Q: What is the target, and where does the antibody sit on it?

A: It is the sulfur carrier subunit of molybdopterin synthase from Chloroflexota. The site spans a partly hydrophobic strand surface, neighboring charged loops and the C-terminal tail. All structures and binding outcomes here are computed, with nothing measured in a laboratory.

Q: The target sequence is: MKITLLFFATLRSLTGLKSLEVELPPGSRVADLKKWVADRYPDVAPALVETVLISVNREYAEDGDPIPDGAEIALFPPVSGG

The starting antibody Fv is: VH: QVQLQESGPGLVKPSETLSLTCTVSGGSISRRSYFLGWIRQPPGKGLEWIGSIIYGVGTYYNPSLKSRVTISVDTSKNQFSLKMNSMTAADTAVYYCARGKVKVDTTDPPSFSSNPAYWGQGTLVTVSS VL: QSALTQPPSVSGAPGQRVAISCTGSSASIISSNDVHWYQQLPRTAPKLLIYGNDKRPSGVPDRFSGSQSGTSASLVITGLQPEDEADYFCQSNEDGSRARVFGTGTKVTVL

Backbone model:
Amino acid sequence: MKITLLFFATLRSLTGLKSLEVELPPGSRVADLKKWVADRYPDVAPALVETVLISVNREYAEDGDPIPDGAEIALFPPVSGG
Amino acid sequence: QVQLQESGPGLVKPSETLSLTCTVSGGSISRRSYFLGWIRQPPGKGLEWIGSIIYGVGTYYNPSLKSRVTISVDTSKNQFSLKMNSMTAADTAVYYCARGKVKVDTTDPPSFSSNPAYWGQGTLVTVSS
Amino acid sequence: QSALTQPPSVSGAPGQRVAISCTGSSASIISSNDVHWYQQLPRTAPKLLIYGNDKRPSGVPDRFSGSQSGTSASLVITGLQPEDEADYFCQSNEDGSRARVFGTGTKVTVL
């Protein structure tokens, strides 16, 4: 299945990309995508990957959530609220 | 069905601290897709947002109240709470807790929006000596 | 501080159409944000009536509609009924912040 991956803030600097099309196995979950990013972009430290906020089709998601085919997935570094 | 219920004192003396708790039933409060908020309404007047929390994301306050407001979550009790110190007569109002779904705008920089869809019945808090 | 201004009151006879405007203190509070609407019946909590400018939650009659155009938003009630007598509030976010802003409120009277 194909998805669109968007990088924001420091994640753009560490990956060198604003966006990327990714092909994942059908039935992949958010945690699987996080592992894919960590494997593919070693400059993104594993601790950062564990704390990143993820949206799936413009809704915050959890690691166990399924990824729909054609999803827009955005990665944000953790942000303190205020 | 998700339901919210406020609990706490109906009477607070001037200069003291208000503590209110919202108990949520029929759904977890520890998902990042939900905002949890406090809104108040002085008798006969409009609605004022006090603050919100998105669990695991952040806490956000009305700038005019920020210096005296704290919102916290107790996931073990499925509750979230409001503390507001230095209460005055102007703080007399019905206090509502609410839950809404968060929409993330993937703009640069990103932002979010939310609308409270589920409200508690409200609790009147009177500040009087 | 940003504000959302509504007329204090509107009235109509049963069956008529009424409209409630919601105008921001700056153009962008409306044009850059989704606007939501709430109905508050006497002595009850507010109820979500319209979200995302123009969407109705399940159970809200189609005689309620919302729209947004540039610097203002509007709630329209067609076929006005006695049970529509209530206070109505718009809501948006303040530009560049996470603050929620409610409108000043409009009392709808059914004659």
């Amino acid at each position: 299945m194909k998805i669109t991956l968007l990088f924001f803030a420091t994640l753009r600097s560490l990956t060198g990309l604003k966006s990327l099309e990714v092909e994942l196995p059908p039935g992949s979950r958010v945690a699987d995508l996080k592992k894919w990013v960590a494997d593919r972009y070693p400059d993104v430290a594993p601790a950062l990957v564990e704390t990143v906020l993820i949206s799936v089709n413009r809704e915050y998601a959890e690691d166990g959530d399924p990824i729909p085919d054609g999803a827009e997935i955005a990665l944000f570094p953790p942000v303190s609220g205020g | 069905q998700v339901q919210l219920q406020e609990s706490g004192p109906g009477l607070v003396k001037p200069s003291e601290t208000l503590s209110l708790t919202c108990t949520v039933s029929g759904g977890s409060i520890s998902r990042r897709s939900y905002f949890l908020g406090w809104i108040r309404q002085p008798p006969g007047k409009g609605l004022e947002w006090i603050g919100s929390i998105i669990y695991g994301v952040g806490t956000y306050y009305n700038p005019s109240l920020k210096s005296r407001v704290t919102i916290s979550v107790d996931t073990s009790k499925n509750q979230f709470s409001l503390k507001m110190n230095s209460m005055t007569a102007a703080d007399t109002a019905v206090y509502y807790c609410a839950r809404g779904k968060v929409k993330v705008d993937t703009t640069d920089p990103p932002s979010f929006s939310s609308n409270p869809a589920y409200w508690g019945q409200g609790t009147l808090v009177t500040v009087s000596s | 501080q940003s504000a959302l201004t509504q007329p204090p009151s509107v009235s109509g006879a049963p069956g008529q159409r009424v409209a409630i405007s919601c105008t921001g203190s700056s153009a962008s509070i409306i044009s850059s944000n989704d606007v939501h609407w709430y109905q508050q019946l006497p002595r009850t909590a507010p109820k979500l009536l319209i979200y995302g400018n123009d969407k109705r939650p399940s159970g809200v009659p189609d005689r309620f509609s919302g729209s947004q155009s540039g610097t203002s938003a509007s709630l329209v009630i067609t076929g006005l009924q006695p049970e529509d007598e209530a206070d109505y509030f718009c809501q948006s976010n303040e530009d560049g912040s996470r603050a929620r802003v409610f409108g000043t409120g409009t009392k709808v009277t059914v004659l």

How do they meet?

A: Mainly through CDR-H3, where heavy-chain V104 lies against the target's S55, R58, E59, Y60 and F76, and heavy-chain P110 against its F8 and F76. Numbering is sequential along each chain, and residues without a chain label are the target's. Each design is compared with the template, the best design so far.

Q: What comes of the replacements heavy-chain R32I and D105E?

A: Predicted binding is unchanged. The isoleucine keeps the arginine's contacts with Y60 and E62 and adds A61, while the longer glutamate reaches a salt bridge with R58. These gains bring no net advantage, so the template stays.

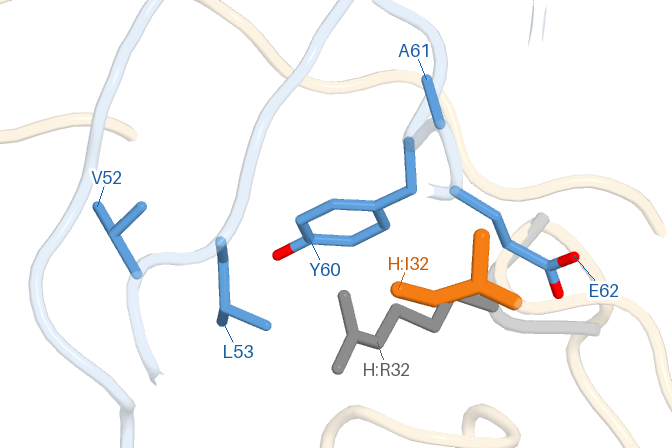
Heavy-chain R32I near Y60, A61 and E62, with the old side chain gray, the new one orange and the target blue. Dashes in these pictures mark polar contacts in a single prediction; the discussion ignores those that don't recur across predictions.

Q: And heavy-chain S30Y with S33T?

A: The pair is predicted to be tolerated, without benefit. Heavy-chain position 30 only grazes E62 either way, and the threonine brushes E59 as well as Y60. Both seem too peripheral to matter much.

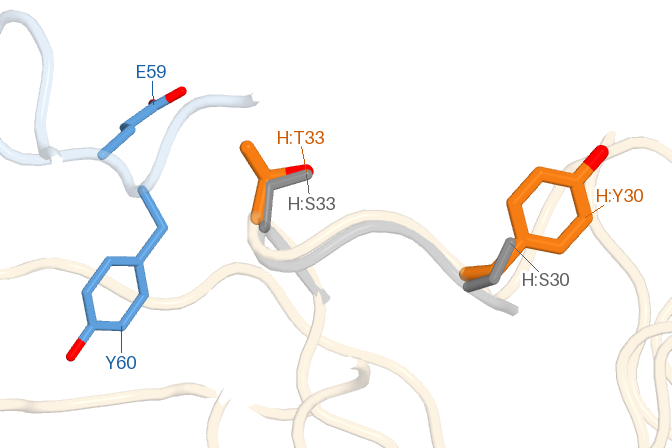
Heavy-chain S33T and S30Y, with E59 and Y60.

Q: What about heavy-chain G56W and T106W?

A: The calculation strongly disfavors them and finds no reliable pose. The glycine lay lightly against L53, while the threonine contacted F8 and hydrogen-bonded to E72. Either tryptophan may be too large.

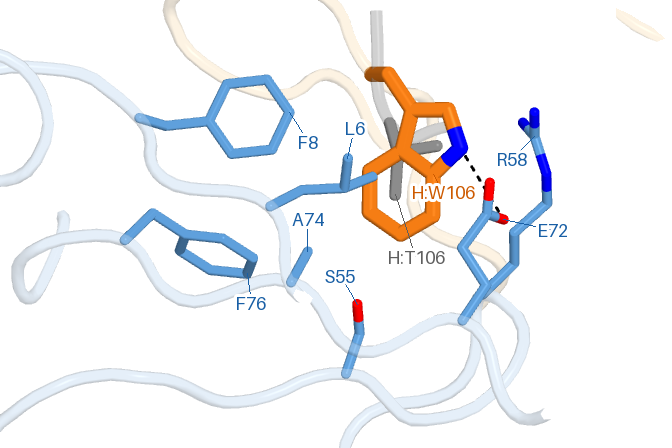
Heavy-chain T106W among F8, R58 and E72.

Q: How do heavy-chain P110I and light-chain I30G fare?

A: This design ranks higher and becomes the template. Isoleucine takes over the proline's contacts with F8 and F76, and its branched hydrocarbon may fit these rings better. The light-chain position has no lasting contact before or after, and heavy-chain R31 gains a salt bridge with E62. Neither replacement can be credited alone.

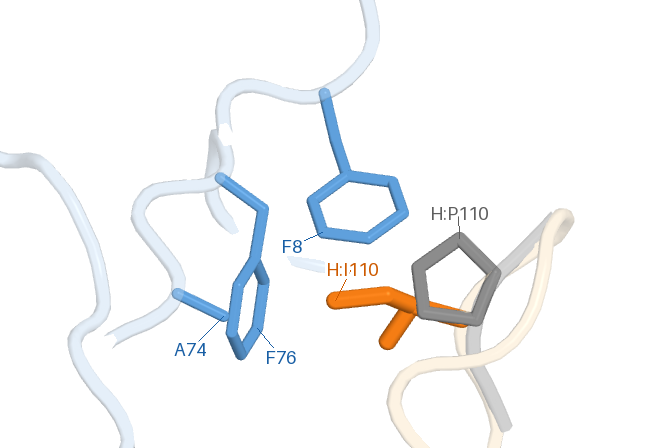
Heavy-chain P110I beside F8, A74 and F76.

Q: What does heavy-chain V104Y do?

A: It is predicted to be severely damaging, and the pose becomes uncertain. The valine nestles among S55, R58, E59, Y60 and F76, with a backbone-to-backbone hydrogen bond to R58. That niche probably cannot hold an aromatic ring.

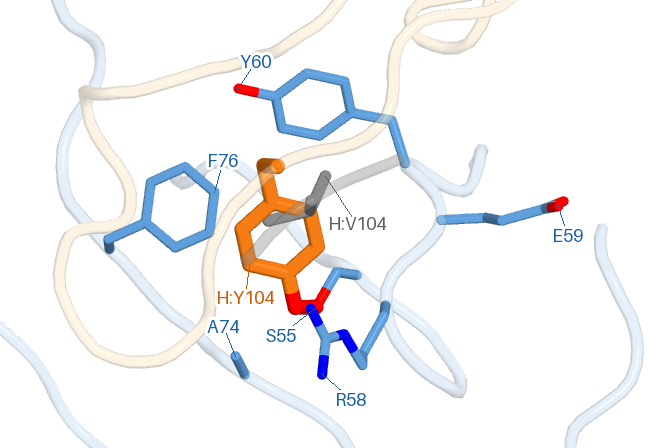
Heavy-chain V104Y amid S55, R58, Y60 and F76.

Q: And heavy-chain S33P with F112Y?

A: By the model, this design is far less likely to bind and has no dependable pose. Both original residues only skim Y60, so lost contacts explain little. Proline might distort CDR-H1, or the added hydroxyl might fit poorly.

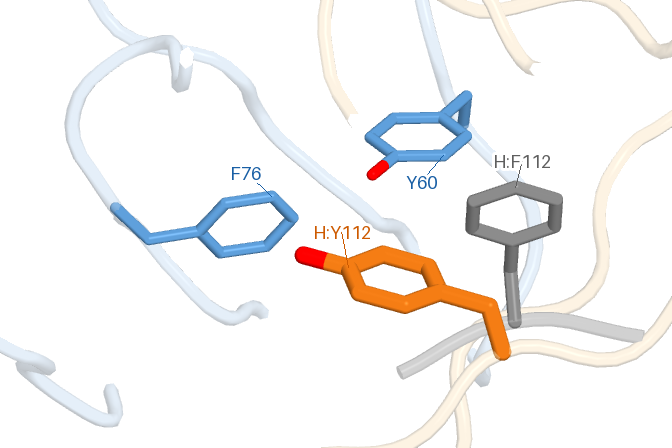
Heavy-chain F112Y near Y60 and F76.

Q: What follows from heavy-chain R31Y and I110P?

A: Predicted binding is reduced. Tyrosine cannot keep the arginine's salt bridges with E62 and D65, although heavy-chain R32 picks up one with E62. The restored proline still meets F8 and F76. The lost charge, the lost isoleucine or both could be responsible.

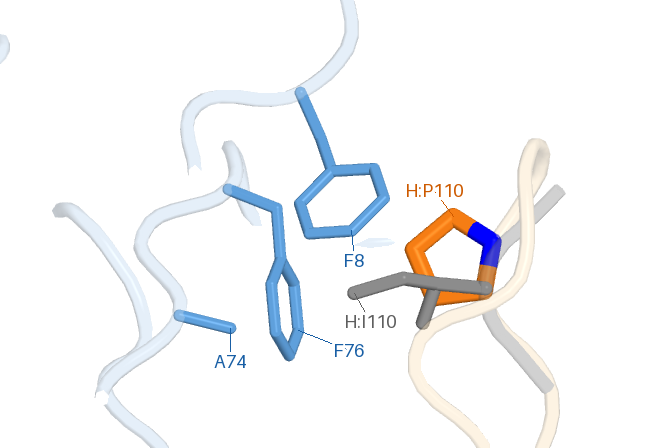
Heavy-chain I110P beside F8, A74 and F76.

Q: What about heavy-chain V104Y with I110Y?

A: It ranks far lower, and the model cannot place it with confidence. Both aliphatic residues on F76 give way to bulky rings. Heavy-chain V104Y does comparable harm alone, so this says little about the second tyrosine.

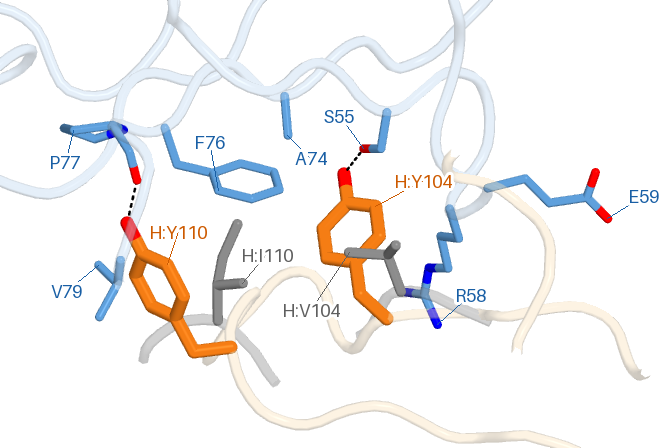
Heavy-chain V104Y and I110Y, with S55, R58, F76 and V79.

Q: And heavy-chain R32L with I110R?

A: The calculation disfavors them. Leucine keeps the backbone hydrogen bond to E62 and adds packing there. The new arginine lies on V79, leaving F8 and F76 to heavy-chain P109, and heavy-chain D108 loses its salt bridge with R12. A charged side chain may suit the aromatic patch poorly.

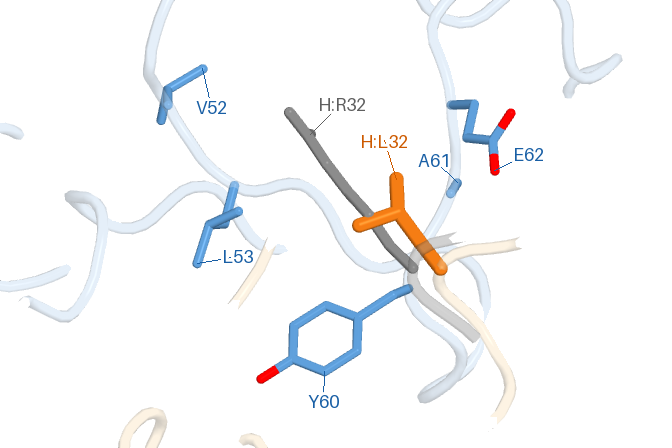
Heavy-chain R32L near Y60, A61 and E62.

Q: How do heavy-chain G56S and light-chain R98H compare?

A: They rank level with the template, which stays. The serine gives up the glycine's faint contact with L53. The histidine, much like the arginine, only brushes the tail around V79 and S80.

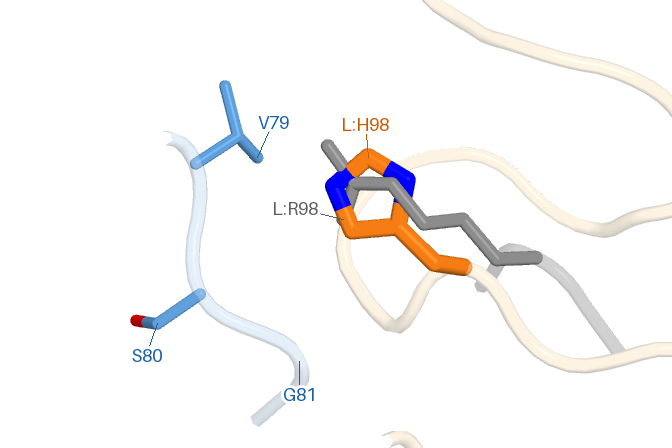
Light-chain R98H near V79, S80 and G81.

Q: What happens with heavy-chain R32Y and S33T?

A: This design ranks lower. Tyrosine rests on L53, Y60 and E62 but loses the backbone hydrogen bond to E62, while threonine, like serine, hardly reaches Y60. Heavy-chain F112 also gains packing, so more contact need not mean a better prediction.

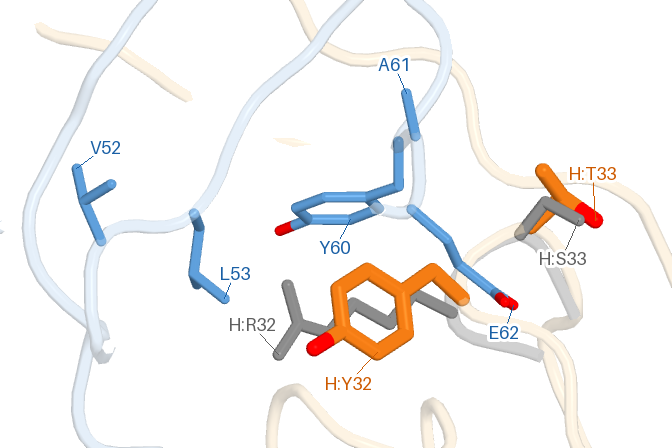
Heavy-chain R32Y and S33T, with L53, Y60 and E62.

Q: And heavy-chain P109E with light-chain R98H?

A: The pair is predicted to be advantageous and is carried forward. Glutamate edges toward F8 and R12, where proline had no lasting contact. The histidine now hydrogen-bonds to Y60 and lies against it and V79. Heavy-chain T107 gains a hydrogen bond to R58, while heavy-chain D108 loses its salt bridge with R12. The same histidine brought no gain earlier, so its effect may depend on the neighboring CDR-H3.

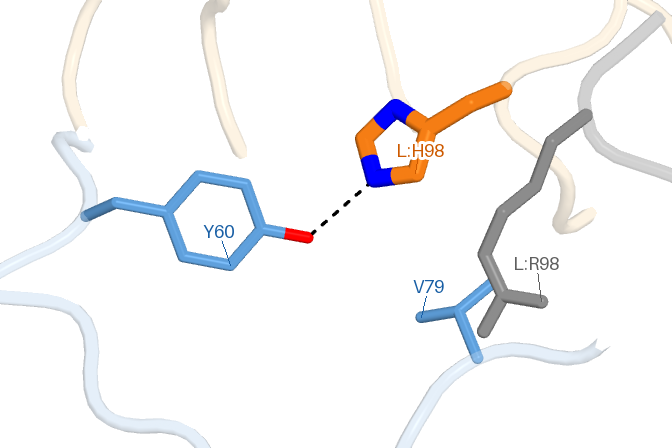
Light-chain R98H with Y60 and V79, the old binder laid onto the new pose.

Q: What about heavy-chain I110P and light-chain A99D?

A: Predicted binding is greatly reduced. Proline still touches F8 and F76, but heavy-chain T106 and T107 lose their hydrogen bonds to R58. Aspartate loses the alanine's slight contact with G82 and may be repelled by that residue's terminal carboxylate. Their shares cannot be separated.

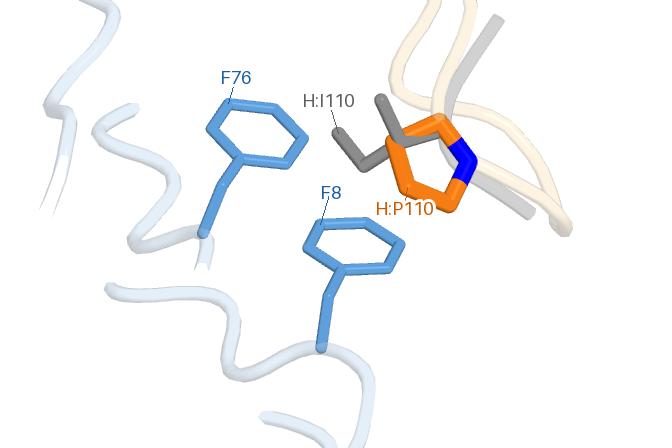
Heavy-chain I110P against F8 and F76.

Q: And heavy-chain V104E with I110Y?

A: They are strongly disfavored by the calculation, with no trustworthy pose. Glutamate puts a charge into the valine's niche by Y60 and F76, and tyrosine adds bulk where isoleucine met F8 and F76. Either could disrupt the fit.

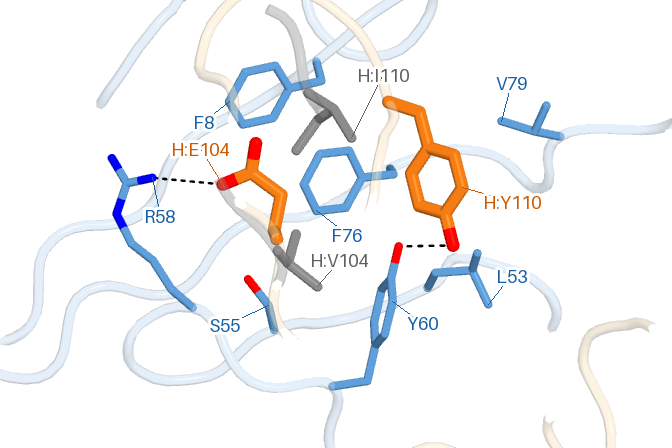
Heavy-chain V104E and I110Y, with F8, R58, Y60 and F76.

Q: What does light-chain R100L do?

A: Predicted binding is improved, and this becomes the template. Neither side chain holds a contact with the target, so the interface does not explain the gain. An indirect effect on CDR-L3 is possible.

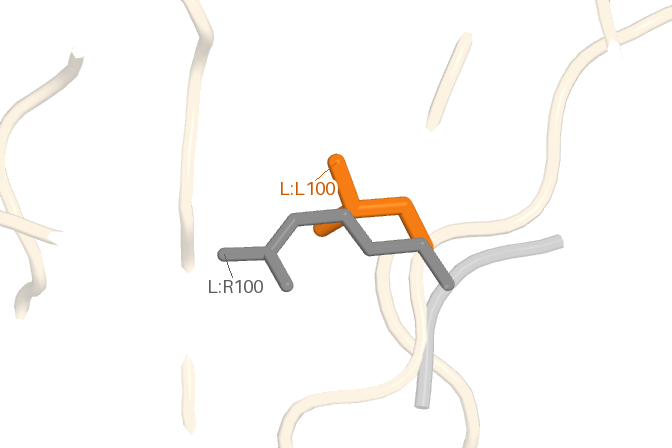
Light-chain R100L, with no target residue close enough to draw.

Q: How about heavy-chain T106P and light-chain H98F?

A: The design ranks much lower. Proline lies against L6, F8 and R58 but lacks the threonine's hydrogen bonds to R58 and E72. Phenylalanine keeps the packing on Y60 without the histidine's hydrogen bond. Heavy-chain T107 also lets go of R58, so lost polar contacts are a plausible cause.

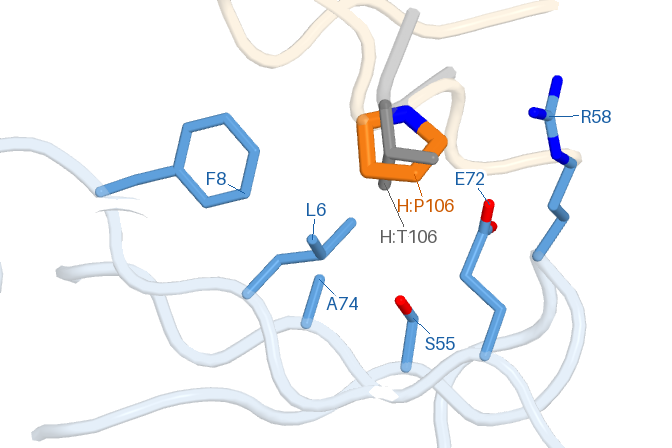
Heavy-chain T106P among L6, F8, R58 and E72.

Q: And heavy-chain R31K with light-chain G96R?

A: The model finds binding about as likely as before, and neither is kept. By now heavy-chain R31 only grazes E62, and lysine drops that contact. Light-chain position 96 just skims V79 with either residue.

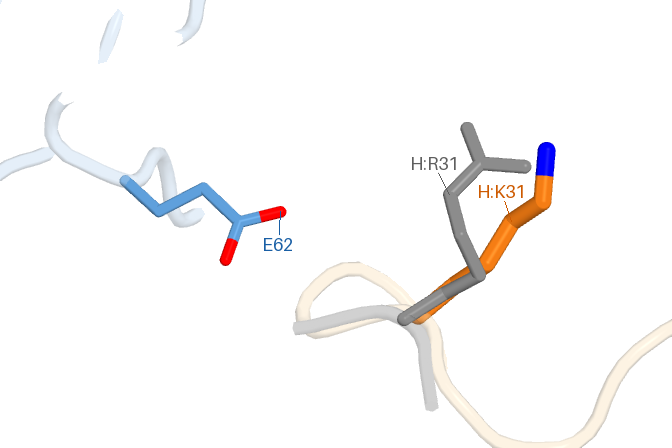
Heavy-chain R31K near E62.

Q: What about light-chain N33A?

A: It is predicted to be tolerated, with no gain, which fits a position where neither residue has a lasting target contact.

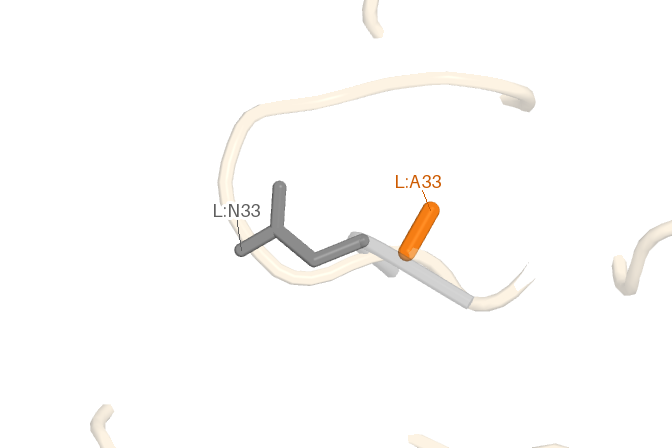
Light-chain N33A, with no target residue within drawing range.

Q: Which design is best overall?

A: The one carrying heavy-chain P109E and P110I with light-chain I30G, R98H and R100L. It ranks far higher than the start, and its predicted interface is confident.

Its sequence is: VH: QVQLQESGPGLVKPSETLSLTCTVSGGSISRRSYFLGWIRQPPGKGLEWIGSIIYGVGTYYNPSLKSRVTISVDTSKNQFSLKMNSMTAADTAVYYCARGKVKVDTTDEISFSSNPAYWGQGTLVTVSS VL: QSALTQPPSVSGAPGQRVAISCTGSSASIGSSNDVHWYQQLPRTAPKLLIYGNDKRPSGVPDRFSGSQSGTSASLVITGLQPEDEADYFCQSNEDGSHALVFGTGTKVTVL

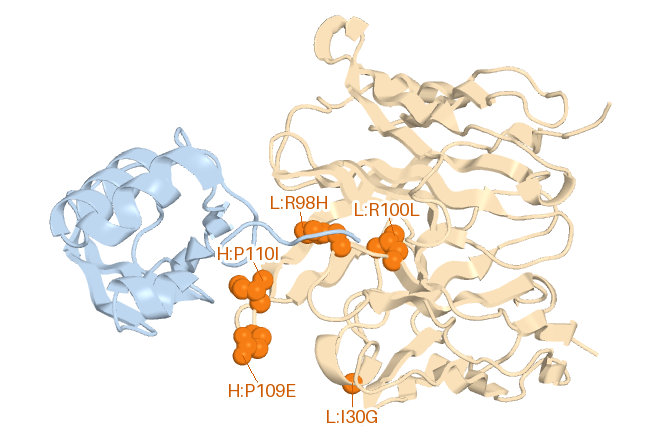
The final complex, with the target pale blue, the binder pale orange and the changed side chains as orange spheres.

Q: What does this target want from a binder?

A: The predictions favor a CDR-H3 that covers F8 and F76 with modest hydrophobic side chains, valine at heavy-chain 104 and isoleucine at heavy-chain 110, the valine's backbone bonding to R58. Polar partners surround them: heavy-chain D105, T106 and T107 engage R58, heavy-chain T106 also reaches E72, and heavy-chain K101 pairs with E59. The target's Y60 takes packing from heavy-chain R32, V102 and F112, plus a hydrogen bond from light-chain H98.

The clearest thing to avoid is a bulky ring at heavy-chain 104. On evidence from paired replacements, the predictions also disfavor charge there, proline, arginine or tyrosine at heavy-chain 110, and trading the hydrogen bonds of heavy-chain T106 and light-chain H98 for packing alone.